Side-chain replacements in a minibinder against a general stress protein

The target was a general stress protein from Jejuia pallidilutea.

Target sequence: MKNTEDIKKIKSLIDTPNVVMMATRLQKIPFSVCPMTIQELDEQGDIWFISSKNSGHFKDIEHDNKVQLIYADDKAQKYISIFGNATHVVDKKKLDEFWSPQILQWFTGKDDPNIALLNVNISSVSYWNSQLYKLESVFSKKGNTGVGEESDMINMQH

Starting binder sequence: GEEEEEDEDEEELEKLEEEAKEAHKQFAQLFRGLPKLVRKVKGRGHFMDEEDEEEAQDLFHKIAKIEEKMKANQEKLEKLEEKH

Predicted complex (target, then binder):
Amino acid sequence: MKNTEDIKKIKSLIDTPNVVMMATRLQKIPFSVCPMTIQELDEQGDIWFISSKNSGHFKDIEHDNKVQLIYADDKAQKYISIFGNATHVVDKKKLDEFWSPQILQWFTGKDDPNIALLNVNISSVSYWNSQLYKLESVFSKKGNTGVGEESDMINMQH
Amino acid sequence: GEEEEEDEDEEELEKLEEEAKEAHKQFAQLFRGLPKLVRKVKGRGHFMDEEDEEEAQDLFHKIAKIEEKMKANQEKLEKLEEKH
């Protein structure tokens, strides 16, 4: 689990709702890229999307759940790269929270059987600090990954 | 001697800092393509044709390469700064 300071930092970097480009099928050439609208960055530090079961990325994630998200805002000079693991979620209550008229561009209504939720658990975030001319990271030090391989990684945790 | 080593370290620090500024320019140039593509796709109901997807793939590859170079540059800077 990510610590509270890291979650606050990520929230300060990412405006929601906003559009990112999501890459799936990362181990294949070519990988796939599609636009996705961030619905929420939650209190656990996960990113939520509304997705379609008919999409290529939905099928890609069933086979390989590693994704990369890139957010770019030229006017704000924000350039952010996110790696994480995507999971399909069925949650009617969560869908009701995210529902807006804009979703009718892709779906027939709340009961459209093709609607799916996508949760992205962030493993790392890199962003460009234009004032310092420096690529900065959140989670550059080992966080709450939970696997026994931490001994070979960053020795600071929270 | 010792004076020459300090001068060489100082020159290396300046070189690494200049490389970081150049990487920033390259990084920013690559990211200008993504906002334009995002705006185009939003105007078409989030549709991406094959040409749009190829453009996005190219940008992702270039971004990954620049991130790798910047990480290596930052590691060298950190080692040099620990020395001083």
């Amino acid at each position: 689990m990510k610590n509270t300071e890291d979650i606050k930092k990520i929230k300060s970097l990412i405006d929601t709702p906003n559009v990112v480009m999501m890459a799936t099928r990362l181990q294949k050439i070519p990988f796939s890229v599609c636009p996705m609208t961030i619905q929420e960055l939650d209190e656990q530090g996960d990113i939520w999307f509304i997705s379609s079961k008919n999409s290529g990325h939905f099928k890609d994630i069933e086979h390989d759940n590693k994704v990369q998200l890139i957010y770019a805002d030229d006017k704000a000079q924000k350039y952010i790269s996110i790696f994480g693991n995507a999971t399909h979620v069925v949650d009617k209550k969560k869908l009701d929270e995210f529902w807006s008229p804009q979703i009718l561009q892709w779906f027939t209504g709340k009961d459209d059987p093709n609607i799916a939720l996508l949760n992205v658990n962030i493993s790392s975030v890199s962003y460009w600090n234009s004032q310092l001319y420096k690529l900065e990271s959140v989670f550059s030090k080992k966080g709450n990954t939970g696997v026994g391989e931490e001994s070979d990684m960053i020795n600071m945790q929270h | 001697g010792e004076e020459e080593e300090e001068d060489e370290d100082e020159e290396e620090l300046e070189k690494l800092e200049e490389e970081a500024k150049e990487a920033h320019k390259q990084f920013a140039q690559l990211f200008r393509g993504l906002p334009k593509l995002v705006r185009k796709v939003k105007g078409r109901g989030h549709f991406m044709d094959e040409e749009d997807e190829e453009e996005a793939q190219d940008l992702f590859h270039k971004i990954a390469k620049i991130e790798e170079k910047m990480k290596a540059n930052q590691e060298k800077l950190e080692k040099l700064e620990e020395k001083h």

All structures and binding effects here were computed, and only experiments could confirm them.

Step 1. Glycine in place of the binder's His24, together with alanine in place of Phe60, came out behind the starting design in the prediction. His24 had rested against target Trp128 and Tyr133, while Phe60 had covered target Met21, Ala23, Phe31, Val33, Gln68 and Ile70. The variant could not be placed reliably on the target. Both replacements removed a ring, and either loss could have been responsible.

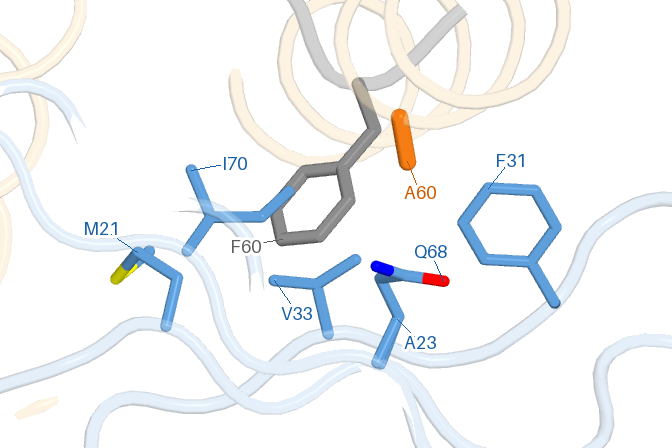
Alanine in place of Phe60, with the old side chain gray, the new one orange, and target Met21, Ala23, Phe31, Val33, Gln68 and Ile70 blue. Throughout, dashed lines are the polar contacts of just the one model drawn; the text follows the consensus of the predictions, so the two can differ.

Step 2. Threonine in place of Leu34, in the binder's first helix, was predicted to impair binding. The leucine had lain against target Ile70 and Ala72, and without it no dependable binding arrangement emerged. A shorter, partly polar side chain probably suited this hydrophobic patch poorly.

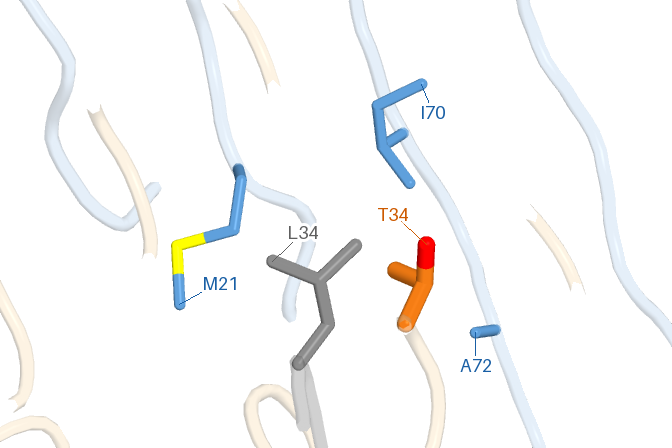
Threonine in place of Leu34, with target Met21, Ile70 and Ala72.

Step 3. Tryptophan in place of Phe60, in the binder's second helix, underperformed in silico. The modelled complex became uncertain. Although tryptophan kept the aromatic character, its larger ring may not have fitted the space around target Met21, Val33 and Ile70.

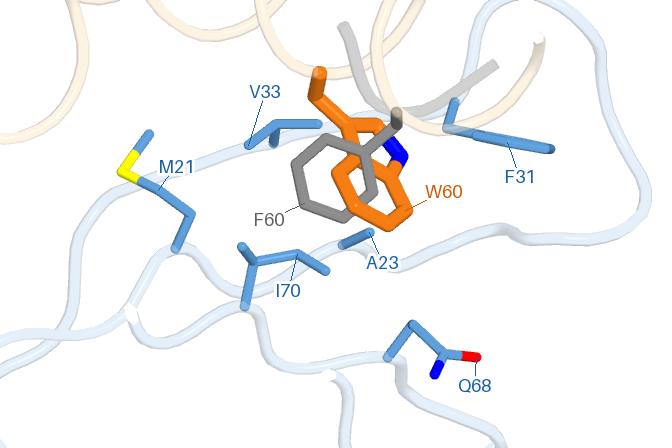
Tryptophan in place of Phe60, with target Met21, Ala23, Phe31, Val33, Gln68 and Ile70.

Step 4. Phenylalanine in place of Met48 and isoleucine in place of Ala56 were together expected to hurt. Met48, in the binder's connecting loop, had touched target Met21, Cys34 and Pro35, and Ala56 had met target Val33. No trustworthy placement was found. Added bulk at either position may have crowded this strand.

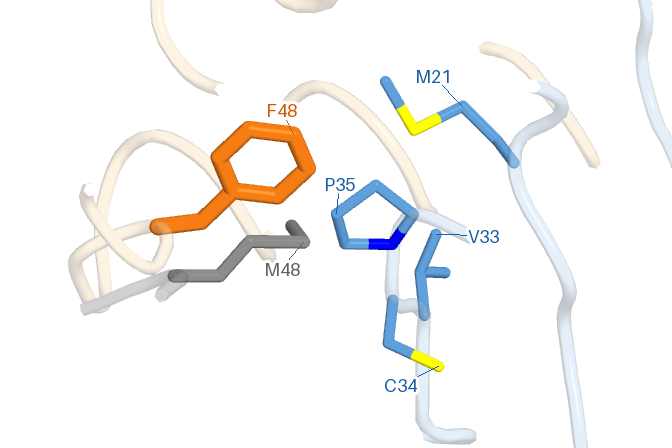
Phenylalanine in place of Met48, with target Met21, Val33, Cys34 and Pro35.

Step 5. Phenylalanine in place of His61, with leucine in place of Gln74, came out level in the prediction. Binder position 61 traded contact with target Phe31 for contact with target Met156, while position 74 had no consistent partner in either form. Binder Lys42 gained a hydrogen bond to target Asn18, but the starting design was kept.

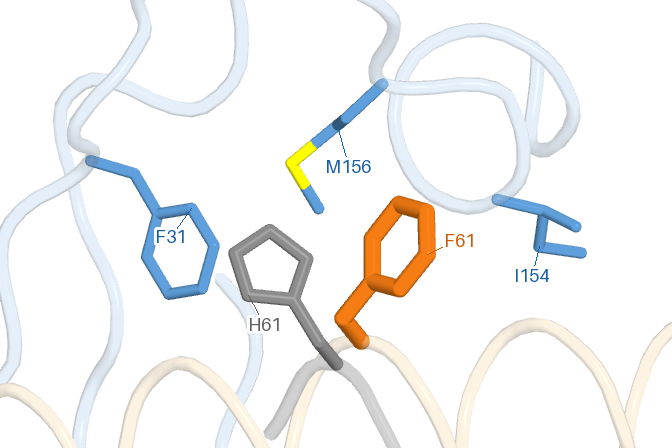
Phenylalanine in place of His61, with target Phe31, Ile154 and Met156.

Step 6. Tyrosine in place of the binder's Phe31 and tyrosine in place of Glu67 were jointly predicted to impair binding. The phenylalanine had leaned on target Ile70 and Tyr79, and the glutamate had hydrogen-bonded to target Ser81. The variant's position was unresolved, so a poorly accommodated hydroxyl at 31 could not be distinguished from trouble with a ring at 67.

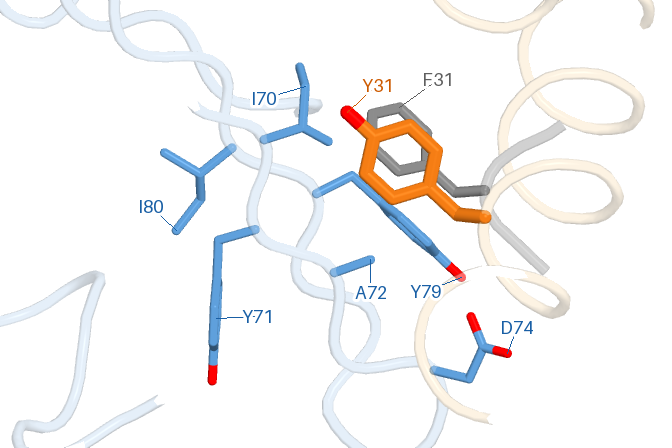
Tyrosine in place of binder Phe31, with target residues including Ile70, Ala72 and Tyr79.

Step 7. Valine in place of Glu67, this time alone, came out behind in the prediction and left no reliable model of the complex. Valine could not reproduce the hydrogen bond to target Ser81, suggesting that this second-helix position benefited from a long, flexible side chain with a polar tip.

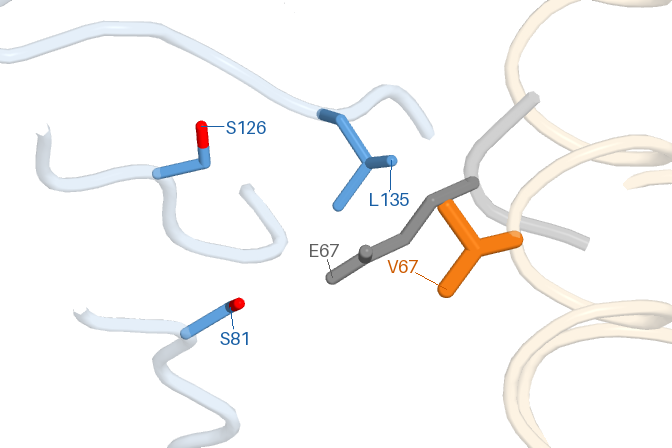
Valine in place of Glu67, with target Ser81, Ser126 and Leu135.

Step 8. Glutamate in place of Gln57 was expected to hurt. The binder's glutamine had lain against target Phe31 and hydrogen-bonded to its backbone, whereas the variant could not be positioned with confidence. Glutamate has nearly the same shape but carries a charge and lacks the amide's hydrogen-bond donor, which may explain the result.

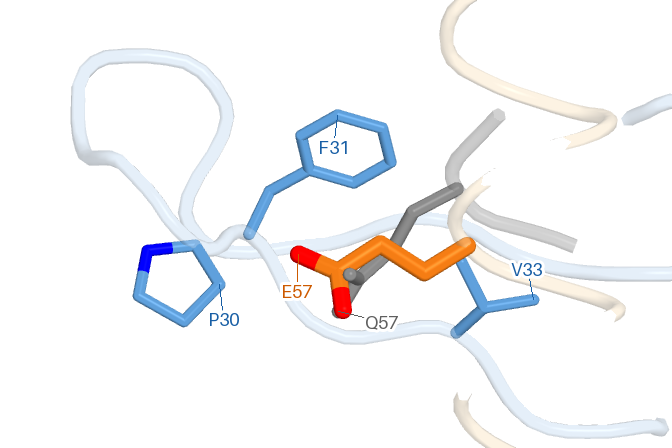
Glutamate in place of Gln57, with target Pro30, Phe31 and Val33.

Step 9. Methionine in place of His24 made little difference in silico. It preserved the contacts with target Trp128 and Tyr133 and also reached target Ser130. Elsewhere, binder Ala64 met target Met156 and binder Gln74 met target Lys134. A flexible hydrophobic chain apparently could stand in for the ring, but the starting design remained the best design so far.

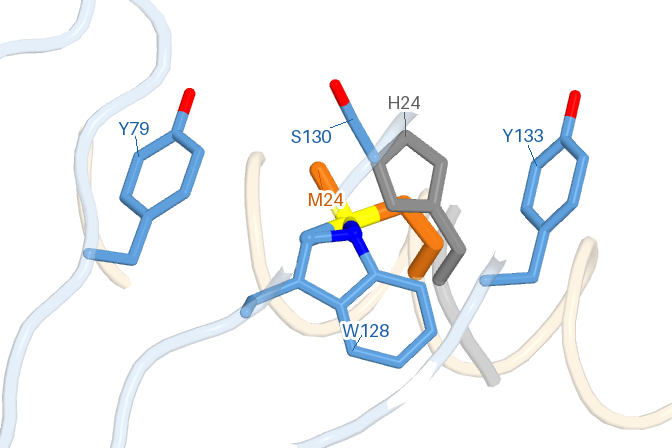
Methionine in place of His24, with target Tyr79, Trp128, Ser130 and Tyr133.

Step 10. Methionine in place of His46, combined with alanine in place of Phe60, underperformed in silico. His46, in the binder's loop, had touched target Pro35. As in step 1, no convincing complex formed. The shared loss of the Phe60 ring was a plausible cause, although neither step isolated it.

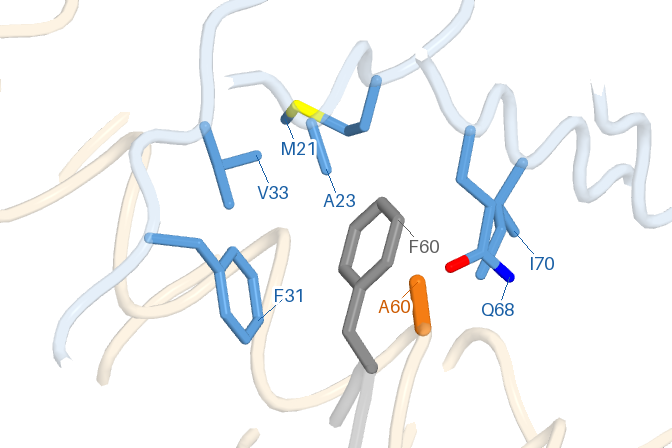
Alanine in place of Phe60, with the variant laid onto the earlier design's pose beside target Met21, Ala23, Phe31, Val33, Gln68 and Ile70.

Step 11. Glycine in place of the binder's Pro35 came out far ahead in the prediction. The proline had pressed against target Ala72 and Asp74, which glycine only grazed. Binder Phe31 now reached target Asp73, and binder Arg39 met target Lys75 despite their like charges. Binder Val38, His46 and Ile63 lost contact with target Val19, Pro35 and Ile70, respectively. These shifts did not readily explain so large a gain; removing a rigid proline may have let the first helix settle better. This variant became the best design so far.

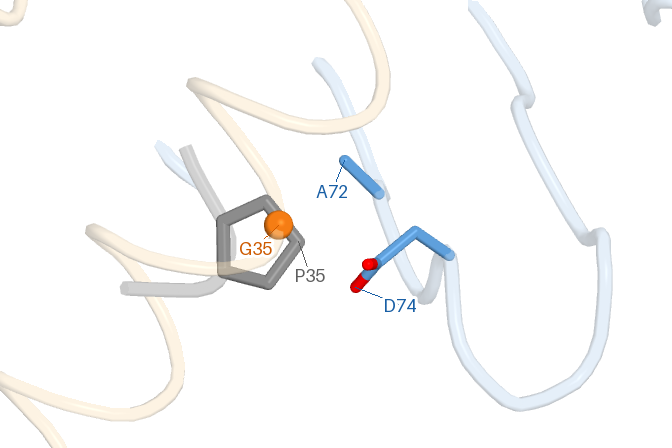
Glycine in place of binder Pro35, with target Ala72 and Asp74.

Step 12. Alanine in place of Phe60, with isoleucine in place of Glu67, was predicted to impair binding severely. Of the broad patch beneath the phenylalanine, alanine retained only target Phe31. Glu67, which in the Gly35 design hydrogen-bonded to target Tyr79 and lay against Leu135, gave way to a side chain that scarcely reached target Ser81 and Leu135. Binder Glu53 also lost its bond to the target's Val33 backbone. Both replacements probably contributed, and new contacts from binder Val38 and His46 did not compensate.

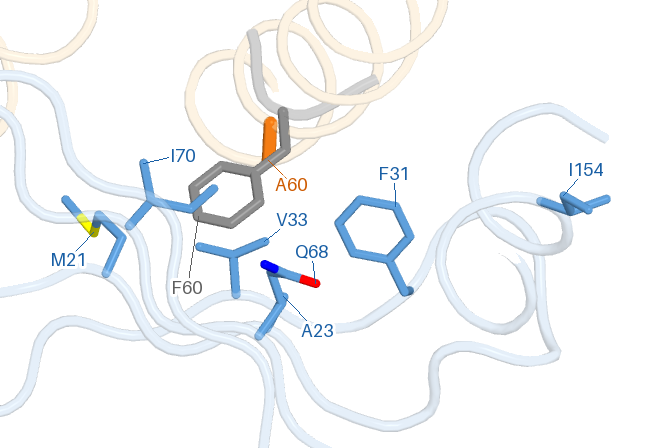
Alanine in place of Phe60, with target Met21, Ala23, Phe31, Val33, Gln68, Ile70 and Ile154.

Step 13. Methionine in place of Leu37 was expected neither to help nor to hurt. It only brushed target Met21, where leucine had made firmer contact, and binder Val41 lost that partner too, while binder His61 left target Met156. Some looseness here seemed tolerable, but the replacement was not kept.

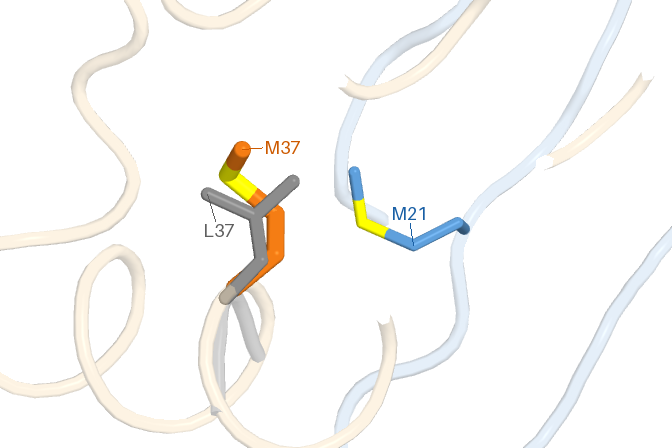
Methionine in place of Leu37, with target Met21.

Step 14. Lysine in place of Arg32 left predicted binding about the same. Both first-helix side chains were positive and made only glancing contact with target Asp74, so little was probably at stake. Binder Gln74 lost contact with target Lys134, and Arg32 was retained.

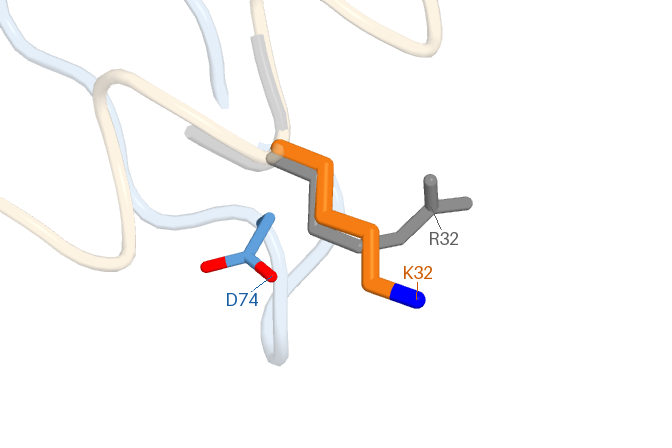
Lysine in place of Arg32, with target Asp74.

Step 15. Asparagine in place of Ala64 and tyrosine in place of Lys71 together outperformed the best design so far in silico. Binder position 64 exchanged contact with target Met156 for a hydrogen bond to target Gln68, and binder His61 also left Met156. Lys71 had lacked a steady partner, whereas tyrosine lay against target Ser126 and Leu135 and hydrogen-bonded to Ser126, Ser137 and the Glu136 backbone. A ring tipped with a hydroxyl seemed well suited to this mixed surface, though the credit could not be divided. Both replacements were carried forward alongside Gly35.

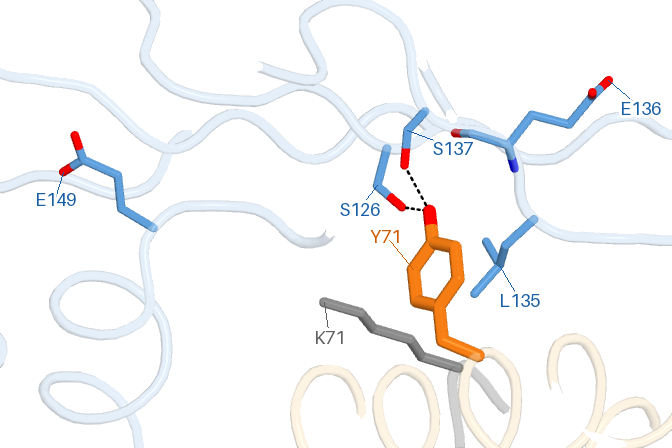
Tyrosine in place of Lys71, with target Ser126, Leu135, Glu136, Ser137 and Glu149.

Step 16. Leucine in place of Asp9 and arginine in place of Lys83 produced no clear change in the prediction. These positions, near the binder's ends, had no consistent target contact before or after, which probably explained the indifference. Neither replacement was kept.

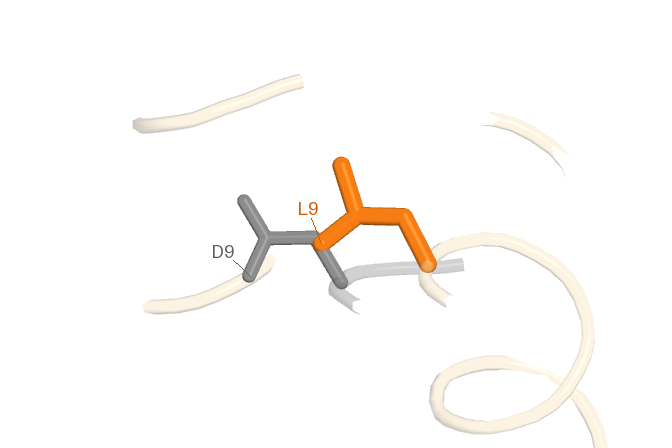
Leucine in place of Asp9, with no target residue close enough to be drawn.

Step 17. Alanine in place of Leu37, paired with tyrosine in place of Gln57, came out behind in the prediction. Alanine hardly reached target Met21. Tyrosine lay against target Pro30 and Phe31 but gave up the glutamine's backbone hydrogen bond. Binder Glu53 lost its bond to target Val33, and binder Met48 and Met70 left target Cys34 and Trp128, respectively, although His46 and His61 gained contacts. The lost backbone bonds may have mattered, in keeping with step 8, but a cost from Ala37 could not be excluded.

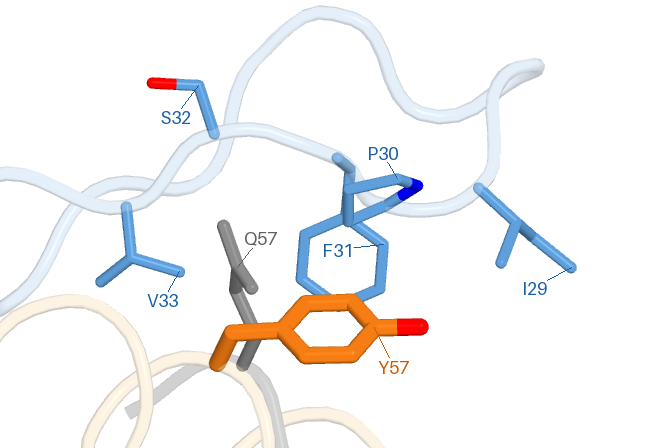
Tyrosine in place of Gln57, with target Ile29, Pro30, Phe31, Ser32 and Val33.

Step 18. Methionine in place of Val41 and arginine in place of Gln74 were together expected to hurt. Methionine kept the contacts with target Met21 and Pro35. Arginine kept the hydrogen bond to the target's Leu135 backbone but lost contact with Lys134. Binder Met48 and Met70 again left target Cys34 and Trp128, while His46 gained target Pro35 and Thr37. Extra bulk at 41 or charge repulsion at 74 were possible causes.

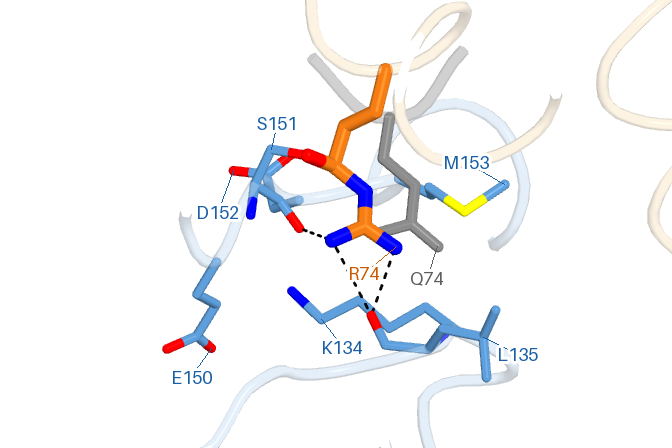
Arginine in place of Gln74, with target residues including Lys134, Leu135 and Asp152.

The best design overall was that of step 15, carrying Gly35, Asn64 and Tyr71. It came out far ahead of the start in the prediction, with a confidently modelled interface.

Final binder sequence: GEEEEEDEDEEELEKLEEEAKEAHKQFAQLFRGLGKLVRKVKGRGHFMDEEDEEEAQDLFHKINKIEEKMYANQEKLEKLEEKH

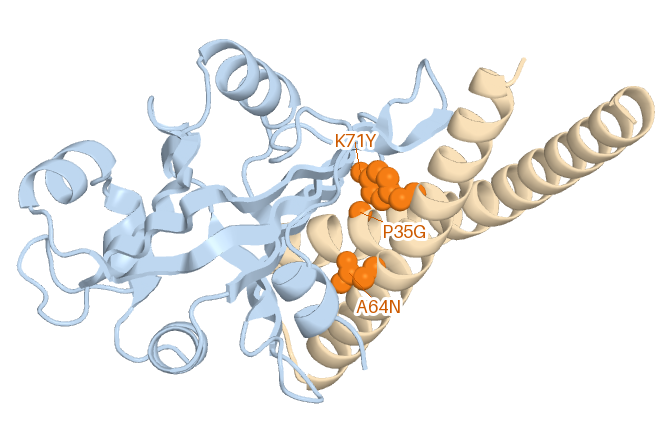
The whole final complex, with the target pale blue, the binder pale orange and the side chains that differ from the start as orange spheres.

The predictions favored hydrophobic side chains of well-matched size across the target's strands. Binder Phe60 covered the patch around target Met21, Val33 and Ile70, and Leu34 met target Ile70 and Ala72. Binder Leu37, Val38, Val41 and Met48 gathered around target Met21, while binder Phe27 and Phe31 lay against target Tyr79. Histidine or methionine served at position 24, beside target Trp128 and Tyr133. The largest predicted gain came from glycine in place of proline at binder position 35.

Along the second helix, the predictions favored well-placed hydrogen bonds: binder Glu53 and Gln57 to the target backbone at Val33 and Phe31, Glu67 to target Tyr79, and, tested only as a pair, Asn64 to target Gln68 and Tyr71 to target Ser126, Glu136 and Ser137. They argued against threonine at 34, glutamate at 57, tryptophan at 60 and valine at 67, each tested alone on the starting design. Alanine at 60 and added bulk at 41, 48 or 56 also looked unfavorable, though only in combination with other replacements.